Residue replacements in a minibinder against a metallo-hydrolase

A tryptophan, set in a helical stretch near two phenylalanines, is the most distinctive residue of the site studied here. The target is a Zn-dependent metallo-hydrolase RNA specificity domain-containing protein, possibly one domain of it, and the binder is a helical minibinder of 63 residues. All structures and binding outcomes here are computed, not measured.

Target sequence: MTRHVVWDRGVSLPGHRLWLDPLVVRSFAFISHAHTDHARRHREALLTPQTLALIHESRRPRGWRMLGYDEPMRRDRATVTLLSAGHMLGSAQLLLEHDGTSLLYTGDIKLRVPGTRKQTHVPKAHVLIVETTYGRPHFRFGDPDATIEAIAMWCRRALDSRVAPVLLCHALGKTEEMMLALAPYGFEFALEKRCVPCAQAYASAGRPLPEWIELDGDARGRVVIAPPAGKDEVRRLGRYRTALVSGWAKDAEFARLFGADTTFDLSDHCDFDELMDVVERSGADQVYTVHGYTEDFARSLRKRGIRASALEATEQLQLAL

Starting binder sequence: MIKELTNILEPLEQFIKEGGSNREEIIEEYKEFYKKLKKKYPNSKEAKKLIDEQFDAFLKKYE

Modelled complex:
């Protein structure tokens, strides 16, 4: 039954013999995107060609079935369709349709994709499984294109002062999407070594990036991008200034602990208002929340009259078989 | 202080879980944040113990 959703170290649709981003190896599983917490060495994985190209070798599934966006596939008596999730290259939502009932699994999702002025399409579904990384009202990031402009101006000011601007953000996905969003401003980039394989993989998977070089102790008048673990390479630069680029910059204590010179709350995940919009656009009559502030977001939905529960909490009631 | 520390640790774990293309990079980032967090409470054995317990729990979760 399409409405039968179970948590067992990941999302399970037992009526369709299908796992969604499971946390352990399974026989047949959807991998929504290439980030480490979603990719496993499953016996067979359903995924986009771009996700397969981006998955780190240590997490590559043993077998796969590639599916493009908007290309329906039969799974027993159900139809499965992948749609863009707006989170990174190849990231996908999964729509499952069976006997007039539909279920949407968002994966990691971003509605307002920075630098595009476009919104990710959210199809109608009876059941929605939605991520809640920023599922508290505190997380409101505003217009991502305005934030991109602010980042660009900050980088320009630093370069004009002969100070290397350093954008601190995670390798794979966020780094490359931010480079693409900054491309209209004419910057060149120096990437800390941990970002290099991911940038090369993006290009090989069909998404060319703005001009970049590997950081070698000299930024050479470029915008530097480094993950937090790359701060040692950053410290070898002469004059530099750091910015944390994360939705978690909204948490003031976290931002202070991080210790960057400034912060920008740009995210490749929906903020709270975007998550509410995803739910509204889906029209779902049952919502399950996964990842992040699952109970908080489910409670916010229930206050609006929407049937919602945190999927991990239902595992406790089901006595985790 | 303990409540304040707990409120920092929850977002930190979520932030780090979203990062990196492999497990070692995630763990390395977690270590850096935990070092900084311990420096914030240099004279509190209670805070350092909570931080160490959270780090150990994180390592077990992502082994």
């Amino acid at each position: 039954m399409t409405r039968h959703v179970v948590w067992d170290r990941g999302v399970s649709l037992p009526g369709h013999r299908l796992w969604l981003d499971p946390l352990v190896v399974r026989s047949f599983a959807f991998i929504s995107h290439a980030h480490t917490d979603h990719a496993r060495r499953h016996r067979e994985a359903l995924l986009t060609p771009q996700t397969l190209a981006l998955i780190h070798e240590s997490r590559r599934p043993r077998g796969w079935r590639m599916l493009g966006y908007d290309e329906p596939m039969r799974r027993d008596r159900a139809t499965v369709t992948l749609l863009s999730a707006g989170h990174m290259l190849g990231s996908a939502q999964l729509l499952l349709e069976h006997d007039g009932t539909s279920l949407l699994y968002t994966g990691d999702i971003k509605l307002r994709v920075p630098g595009t002025r476009k919104q990710t399409h959210v199809p109608k579904a009876h059941v929605l499984i939605v991520e809640t990384t920023y599922g508290r009202p505190h997380f409101r990031f505003g217009d991502p294109d305005a934030t991109i402009e602010a980042i660009a101006m900050w980088c320009r000011r630093a370069l004009d002062s002969r100070v290397a601007p350093v954008l601190l953000c995670h390798a794979l996905g966020k780094t490359e999407e931010m480079m693409l969003a900054l491309a209209p401003y004419g910057f060149e980039f120096a990437l800390e070594k941990r970002c290099v394989p991911c940038a090369q993989a993006y290009a090989s998977a069909g998404r060319p990036l703005p001009e970049w070089i590997e950081l070698d102790g000299d930024a050479r008048g470029r915008v530097v991008i480094a993950p937090p673990a790359g701060k040692d390479e950053v410290r070898r630069l002469g004059r530099y200034r750091t910015a944390l680029v994360s939705g978690w910059a909204k948490d003031a204590e976290f931002a202070r602990l991080f210790g960057a010179d400034t912060t920008f709350d740009l995210s490749d995940h929906c903020d709270f208002d975007e998550l509410m919009d995803v739910v509204e656009r889906s029209g779902a009559d049952q919502v399950y929340t996964v990842h992040g502030y699952t109970e908080d977001f489910a409670r916010s939905l229930r206050k609006r009259g929407i049937r919602a529960s945190a999927l991990e909490a239902t595992e406790q009631l089901q006595l985790a078989l | 202080m303990i409540k304040e520390l707990t409120n920092i640790l929850e977002p930190l774990e979520q932030f780090i879980k979203e990062g990196g293309s492999n497990r070692e990079e995630i763990i390395e980032e977690y270590k850096e944040f935990y070092k900084k967090l311990k420096k914030k409470y240099p004279n509190s054995k209670e805070a350092k113990k909570l931080i160490d317990e959270q780090f150990d729990a994180f390592l077990k979760k992502y082994e």

Each design is built from and compared with the template, meaning the best design so far. The first template is the starting binder, which the model cannot place reliably on the target.

1. If the binder takes on the replacement of glutamate 29 to arginine, its predicted engagement with the target is impaired. The replacement reverses a charge in the binder's second helix. Neither version has a dependable placement, so there are no contacts to explain the decline. The starting binder remains the template.

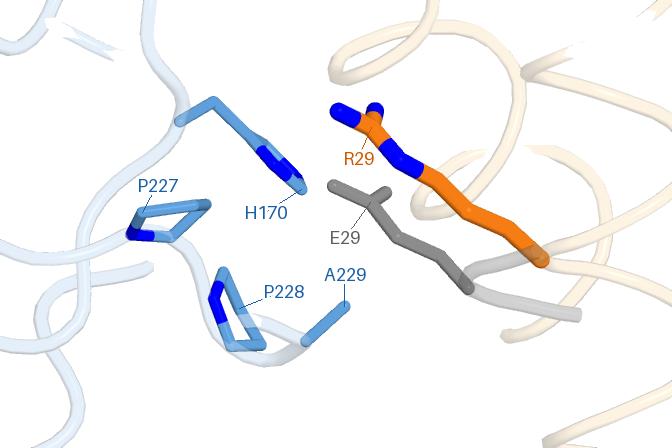
Glutamate 29 to arginine is shown near target His170, Pro227, Pro228 and Ala229, with the old side chain gray, the new one orange and the target's residues blue. Dashes in these pictures mark polar contacts in a single prediction; only those that persist from model to model count as bonds in the text.

2. Given phenylalanine 15 to tyrosine and serine 21 to valine, the model expects improved binding. The binder now settles into a defined position. Its Tyr15, in the first helix, hydrogen-bonds through its backbone to target His170 and nestles among that residue and target Pro228, Ser246, Trp248, Phe254 and Phe258. Binder Val21, in the following loop, makes a backbone hydrogen bond to target Thr36 and leans on target Leu172. A ring with a polar tip plausibly suits a pocket of aromatic and polar residues, and valine suits a leucine neighbour, but their contributions cannot be separated. Both replacements enter the template.

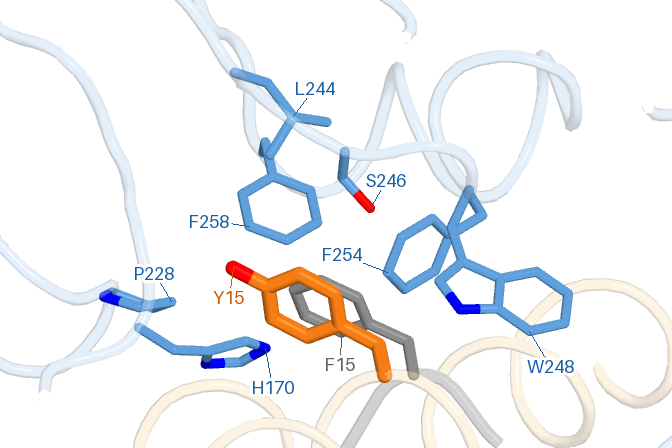
Phenylalanine 15 to tyrosine is shown among target His170, Pro228, Ser246, Trp248, Phe254 and Phe258.

3. The design with leucine 12 to glutamate and glutamate 32 to serine is predicted to be a far worse binder than the template. In the template, binder Leu12 rests against target Phe254, while binder Glu32 touches target Ala229 and forms a salt bridge with target Lys231. The new design has no reliable placement. A charge pressed against an aromatic ring may be the problem, as may the shorter reach of serine. Neither replacement is kept.

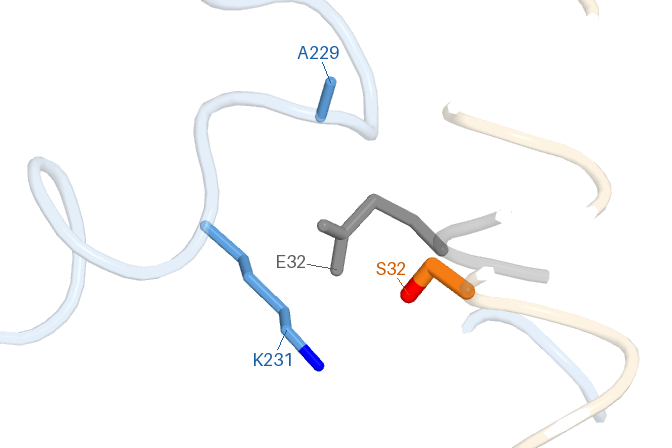
Glutamate 32 to serine is overlaid on the earlier design's pose, beside target Ala229 and Lys231.

4. For isoleucine 8 to valine with glutamate 18 to proline, the computed call is binding greatly weakened relative to the template. Both positions lie in the binder's first helix, where Ile8 meets target Glu253. Binder Glu18 hydrogen-bonds to target Tyr134 and Trp248 and lies against target His269, despite the like charge of target Asp268 nearby. After the replacements, the model cannot settle on a complex. Proline lacks the carboxylate and tends to disrupt helices, making it a reasonable suspect, though valine may contribute. The template stands.

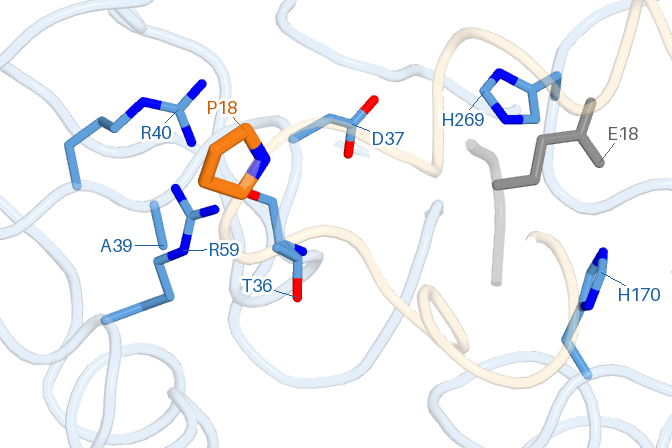
Glutamate 18 to proline is overlaid on the earlier design's pose, near target Thr36, Asp37, His170 and His269.

5. Under isoleucine 8 to valine and leucine 37 to aspartate, predicted affinity for the target goes down sharply. In the template, Leu37 of the binder's second helix makes a nonpolar contact with target Leu257, and Ile8 touches target Glu253. The defined placement is again lost. Aspartate is probably costly to bury against a leucine, but Val8 is shared with the previous design and is not tested alone, so it cannot be cleared. Both replacements are dropped.

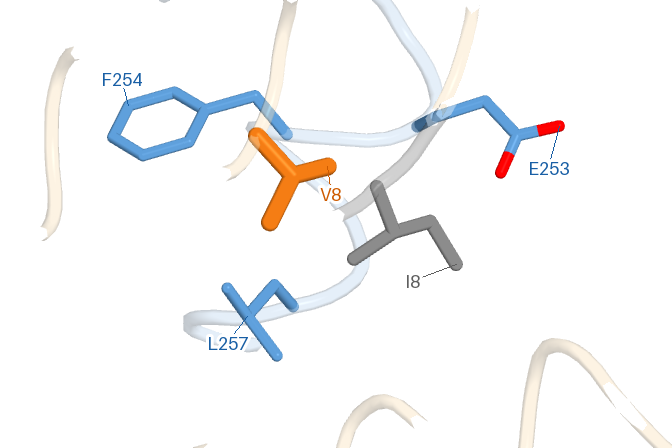
Isoleucine 8 to valine is shown beside target Glu253, Phe254 and Leu257.

6. With tyrosine 15 to leucine, arginine 23 to serine and glutamate 29 to leucine, the modelled complex seems far more loosely bound, and its arrangement becomes uncertain. In the template, binder Tyr15 fills the aromatic pocket, whereas Arg23 only grazes target Thr36 and Arg59, and Glu29 only grazes target His170, Pro227 and Ala229. Leucine may fill the pocket poorly, but losing the charge at position 29 could also matter. The template is unchanged.

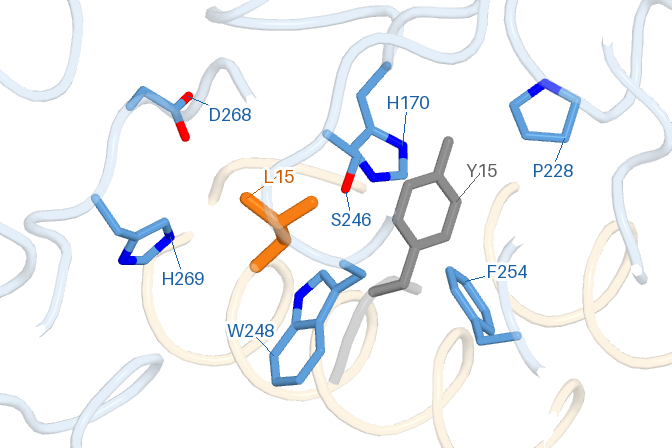
Tyrosine 15 to leucine is overlaid on the earlier design's pose, among target His170, Pro228, Ser246, Trp248 and Phe254.

7. If the binder takes on tyrosine 15 to tryptophan alone, its engagement is expected to be severely impaired. Tyrosine fits among target His170, Pro228, Trp248 and their neighbours, but with tryptophan no trustworthy placement emerges. An aromatic ring is evidently not enough for the model: the larger double ring may not fit, or the tyrosine hydroxyl may be missed. The template keeps Tyr15.

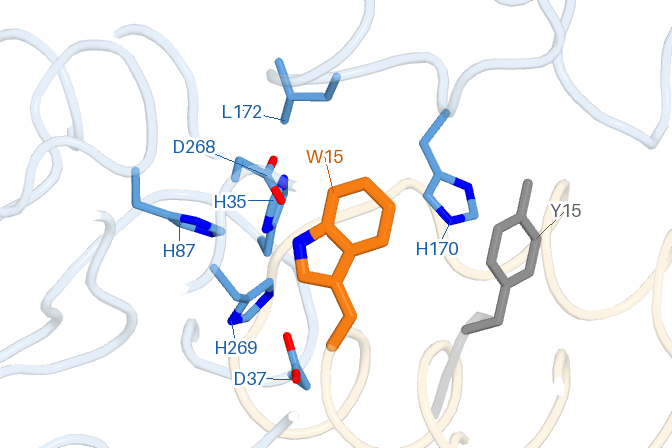
Tyrosine 15 to tryptophan is overlaid on the earlier design's pose, near target His35, Asp37, His170, Asp268 and His269.

8. Given lysine 36 to leucine, the model expects stronger binding. Both side chains reach from the binder's second helix to target Leu257. Leucine probably makes the better partner because it covers a nonpolar surface without bringing a charge along. The gain comes even though binder Gly20, Val21 and Asn22 lose their backbone hydrogen bonds to target Thr36. Leu36 joins the template.

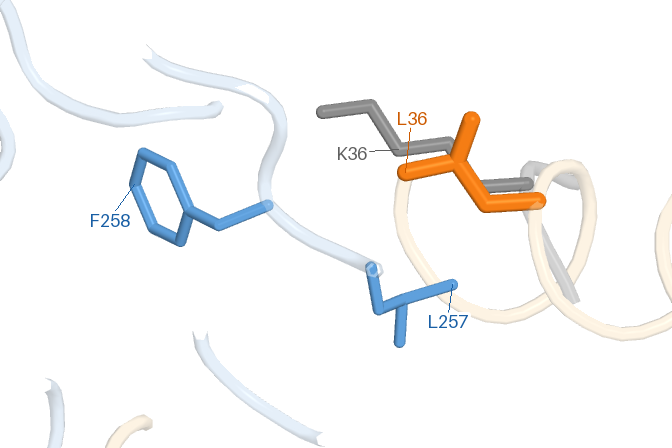
Lysine 36 to leucine is shown beside target Leu257 and Phe258.

9. The design with arginine 23 to lysine and phenylalanine 33 to tyrosine is computed to be a much worse binder than the template. Binder position 23 stays at the fringe, brushing target Thr36 and now Arg59. Either ring at binder position 33 sits against target Pro228 and Phe258. Elsewhere, binder Gly20 and Val21 regain backbone hydrogen bonds to target Thr36, but Glu18 loses its hydrogen bond to target Tyr134, Pro11 leaves target Asp251, and Glu32 leaves target Ala229. A hydroxyl in a nonpolar spot may shift the binder, although a role for lysine is not excluded. Neither replacement is retained.

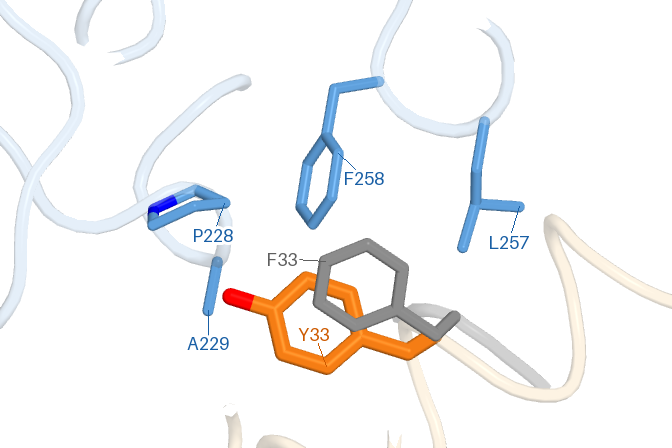
Phenylalanine 33 to tyrosine is shown among target Pro228, Ala229, Leu257 and Phe258.

10. For glutamate 32 to valine, the predicted binding is improved relative to the template. This second-helix position touches target Ala229 before and after, and binder Ile8 gains a contact with target Phe254. The earlier salt bridge to target Lys231 is already absent from this template, so giving up the charge may cost little, while valine likely matches the alanine's methyl group better. Val32 is carried forward.

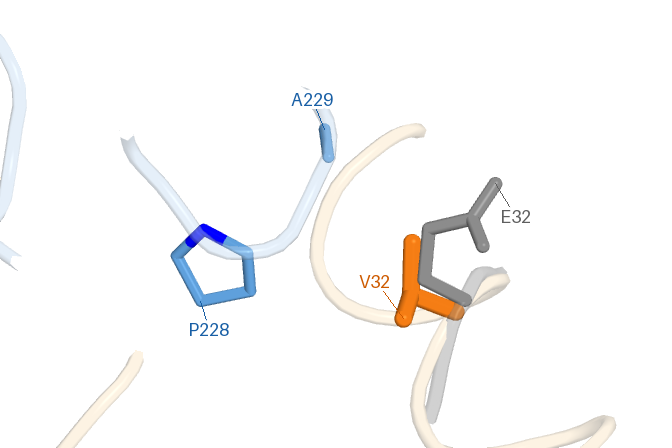
Glutamate 32 to valine is shown beside target Pro228 and Ala229.

11. Under glutamate 29 to lysine, computed affinity falls steeply. Binder Glu29 lies against target Pro228 in the template, and with lysine the binder can no longer be placed reliably. Together with the arginine of design 1, this suggests that positive charge is unwelcome here, perhaps because the second helix faces a surface that includes target Arg194 and Lys231. The template keeps Glu29.

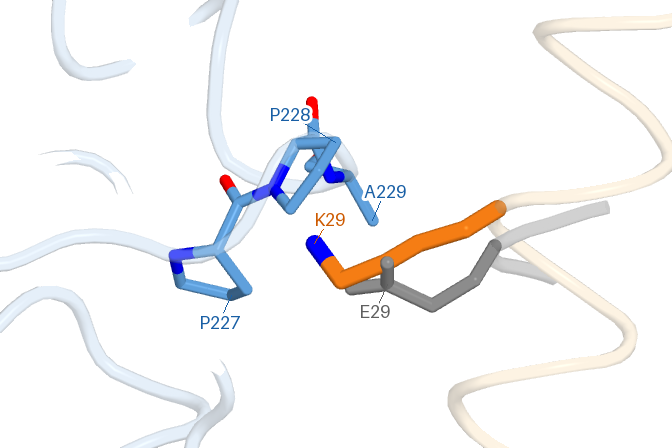
Glutamate 29 to lysine is overlaid on the earlier design's pose, near target Pro227, Pro228 and Ala229.

12. With isoleucine 8 to leucine, the modelled complex seems about as tightly bound. Both isomers contact target Glu253, Phe254 and Leu257. Binder Val32 gains target Pro228, and binder Phe33 trades target Leu257 for Phe254. Against that, binder Glu28 leaves target Ala229, and binder Glu18 nears the like charge of target Asp268. These shifts appear to balance, and the template stays as it is.

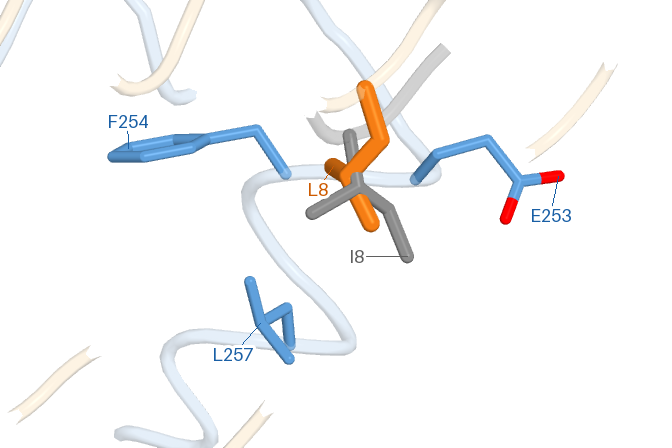
Isoleucine 8 to leucine is shown beside target Glu253, Phe254 and Leu257.

13. If the binder takes on isoleucine 8 to leucine together with proline 11 to valine, its predicted engagement is enhanced. Leu8 keeps the partners of isoleucine, and Val11, like proline, lies against target Trp248, Asp251 and Phe254. Binder Lys40 gains a salt bridge with target Glu253 and binder Phe33 reaches target Phe254, while binder Glu10 and Leu12 draw back from target Tyr293 and Phe254, respectively. Since Leu8 alone is neutral, Val11 probably supplies the gain, alone or in concert with it. Removing proline may steady the first helix while preserving a compact nonpolar contact. Both replacements enter the template.

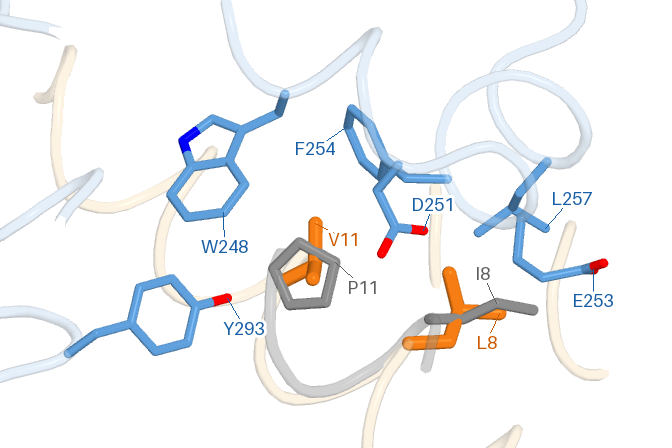
Proline 11 to valine and isoleucine 8 to leucine are shown with target Trp248, Asp251, Glu253, Phe254 and Leu257.

14. Given glutamate 13 to leucine and glutamate 29 to aspartate, the model expects essentially unaltered binding. Binder position 13 is peripheral, skimming target Leu319 before and Glu315 after. Binder Asp29 keeps the contact with target Pro228 and adds a hydrogen bond to the backbone of target Ala229, while binder Glu25 meets target Arg194. The added contacts bring no clear gain, but the result fits a preference for an acid at position 29. Neither replacement is adopted.

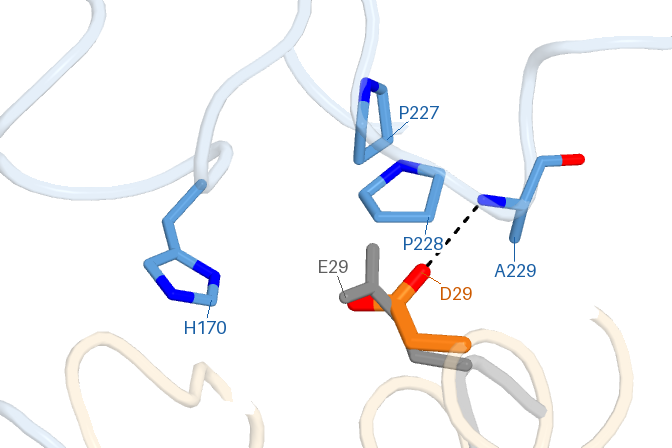
Glutamate 29 to aspartate is shown near target His170, Pro227, Pro228 and Ala229.

15. The design with leucine 12 to valine, arginine 23 to aspartate and glutamate 24 to lysine is predicted to be a better binder than the template. Binder Val12 sits against target Phe254, which Leu12 only skims. Binder Asp23 forms a salt bridge with target Arg59, whereas Arg23 has no lasting partner, and position 24 has none in either form. Binder Val32 also gains target Pro228, while binder Val21 leaves target Leu172. Complementary charge and a closer nonpolar fit are both plausible causes, and neither is isolated. All three replacements are kept.

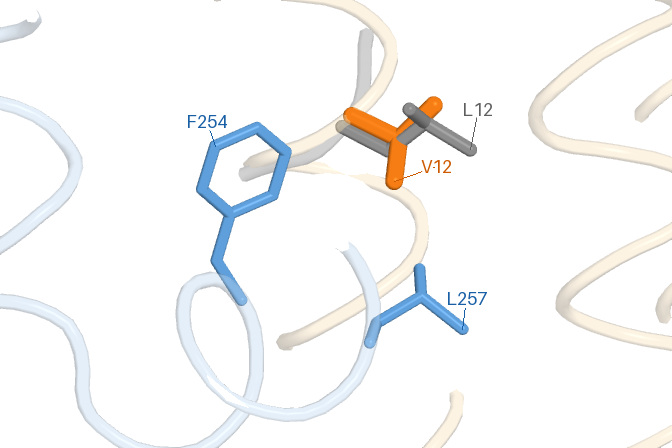
Leucine 12 to valine is shown beside target Phe254 and Leu257.

Design 15 is the best overall, with a confidently modelled interface and predicted binding far better than that of the start.

Final binder sequence: MIKELTNLLEVVEQYIKEGGVNDKEIIEEYKVFYKLLKKKYPNSKEAKKLIDEQFDAFLKKYE

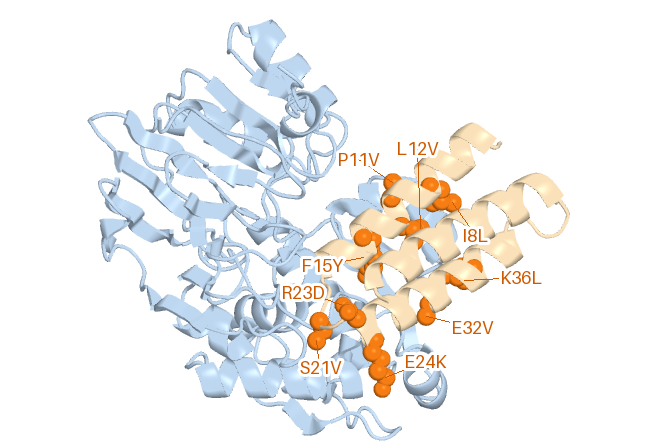
The whole final complex is shown with the target pale blue, the binder pale orange and the side chains that differ from the start as orange spheres.

The predictions favor a binder that covers target Pro228, Trp248, Phe254, Leu257 and Phe258 with closely fitted, mostly nonpolar side chains. In the binder's first helix, that means tyrosine at 15, leucine or isoleucine at 8, and valine at 11 and 12. In its second helix, it means valine at 32, phenylalanine at 33, and leucines at 36 and 37 against target Leu257.

Around this core, the favored binder has Glu18 hydrogen-bonding to target Tyr134 and Trp248, an acid at 29, and charges that complement the target: Asp23 for target Arg59, Glu28 for target Arg194 and Lys40 for target Glu253. The predictions argue most directly against tryptophan at binder position 15 and positive charge at 29. On the weaker evidence of combined replacements, they also disfavor acids at 12 or 37, valine at 8, leucine at 15, proline at 18 and tyrosine at 33.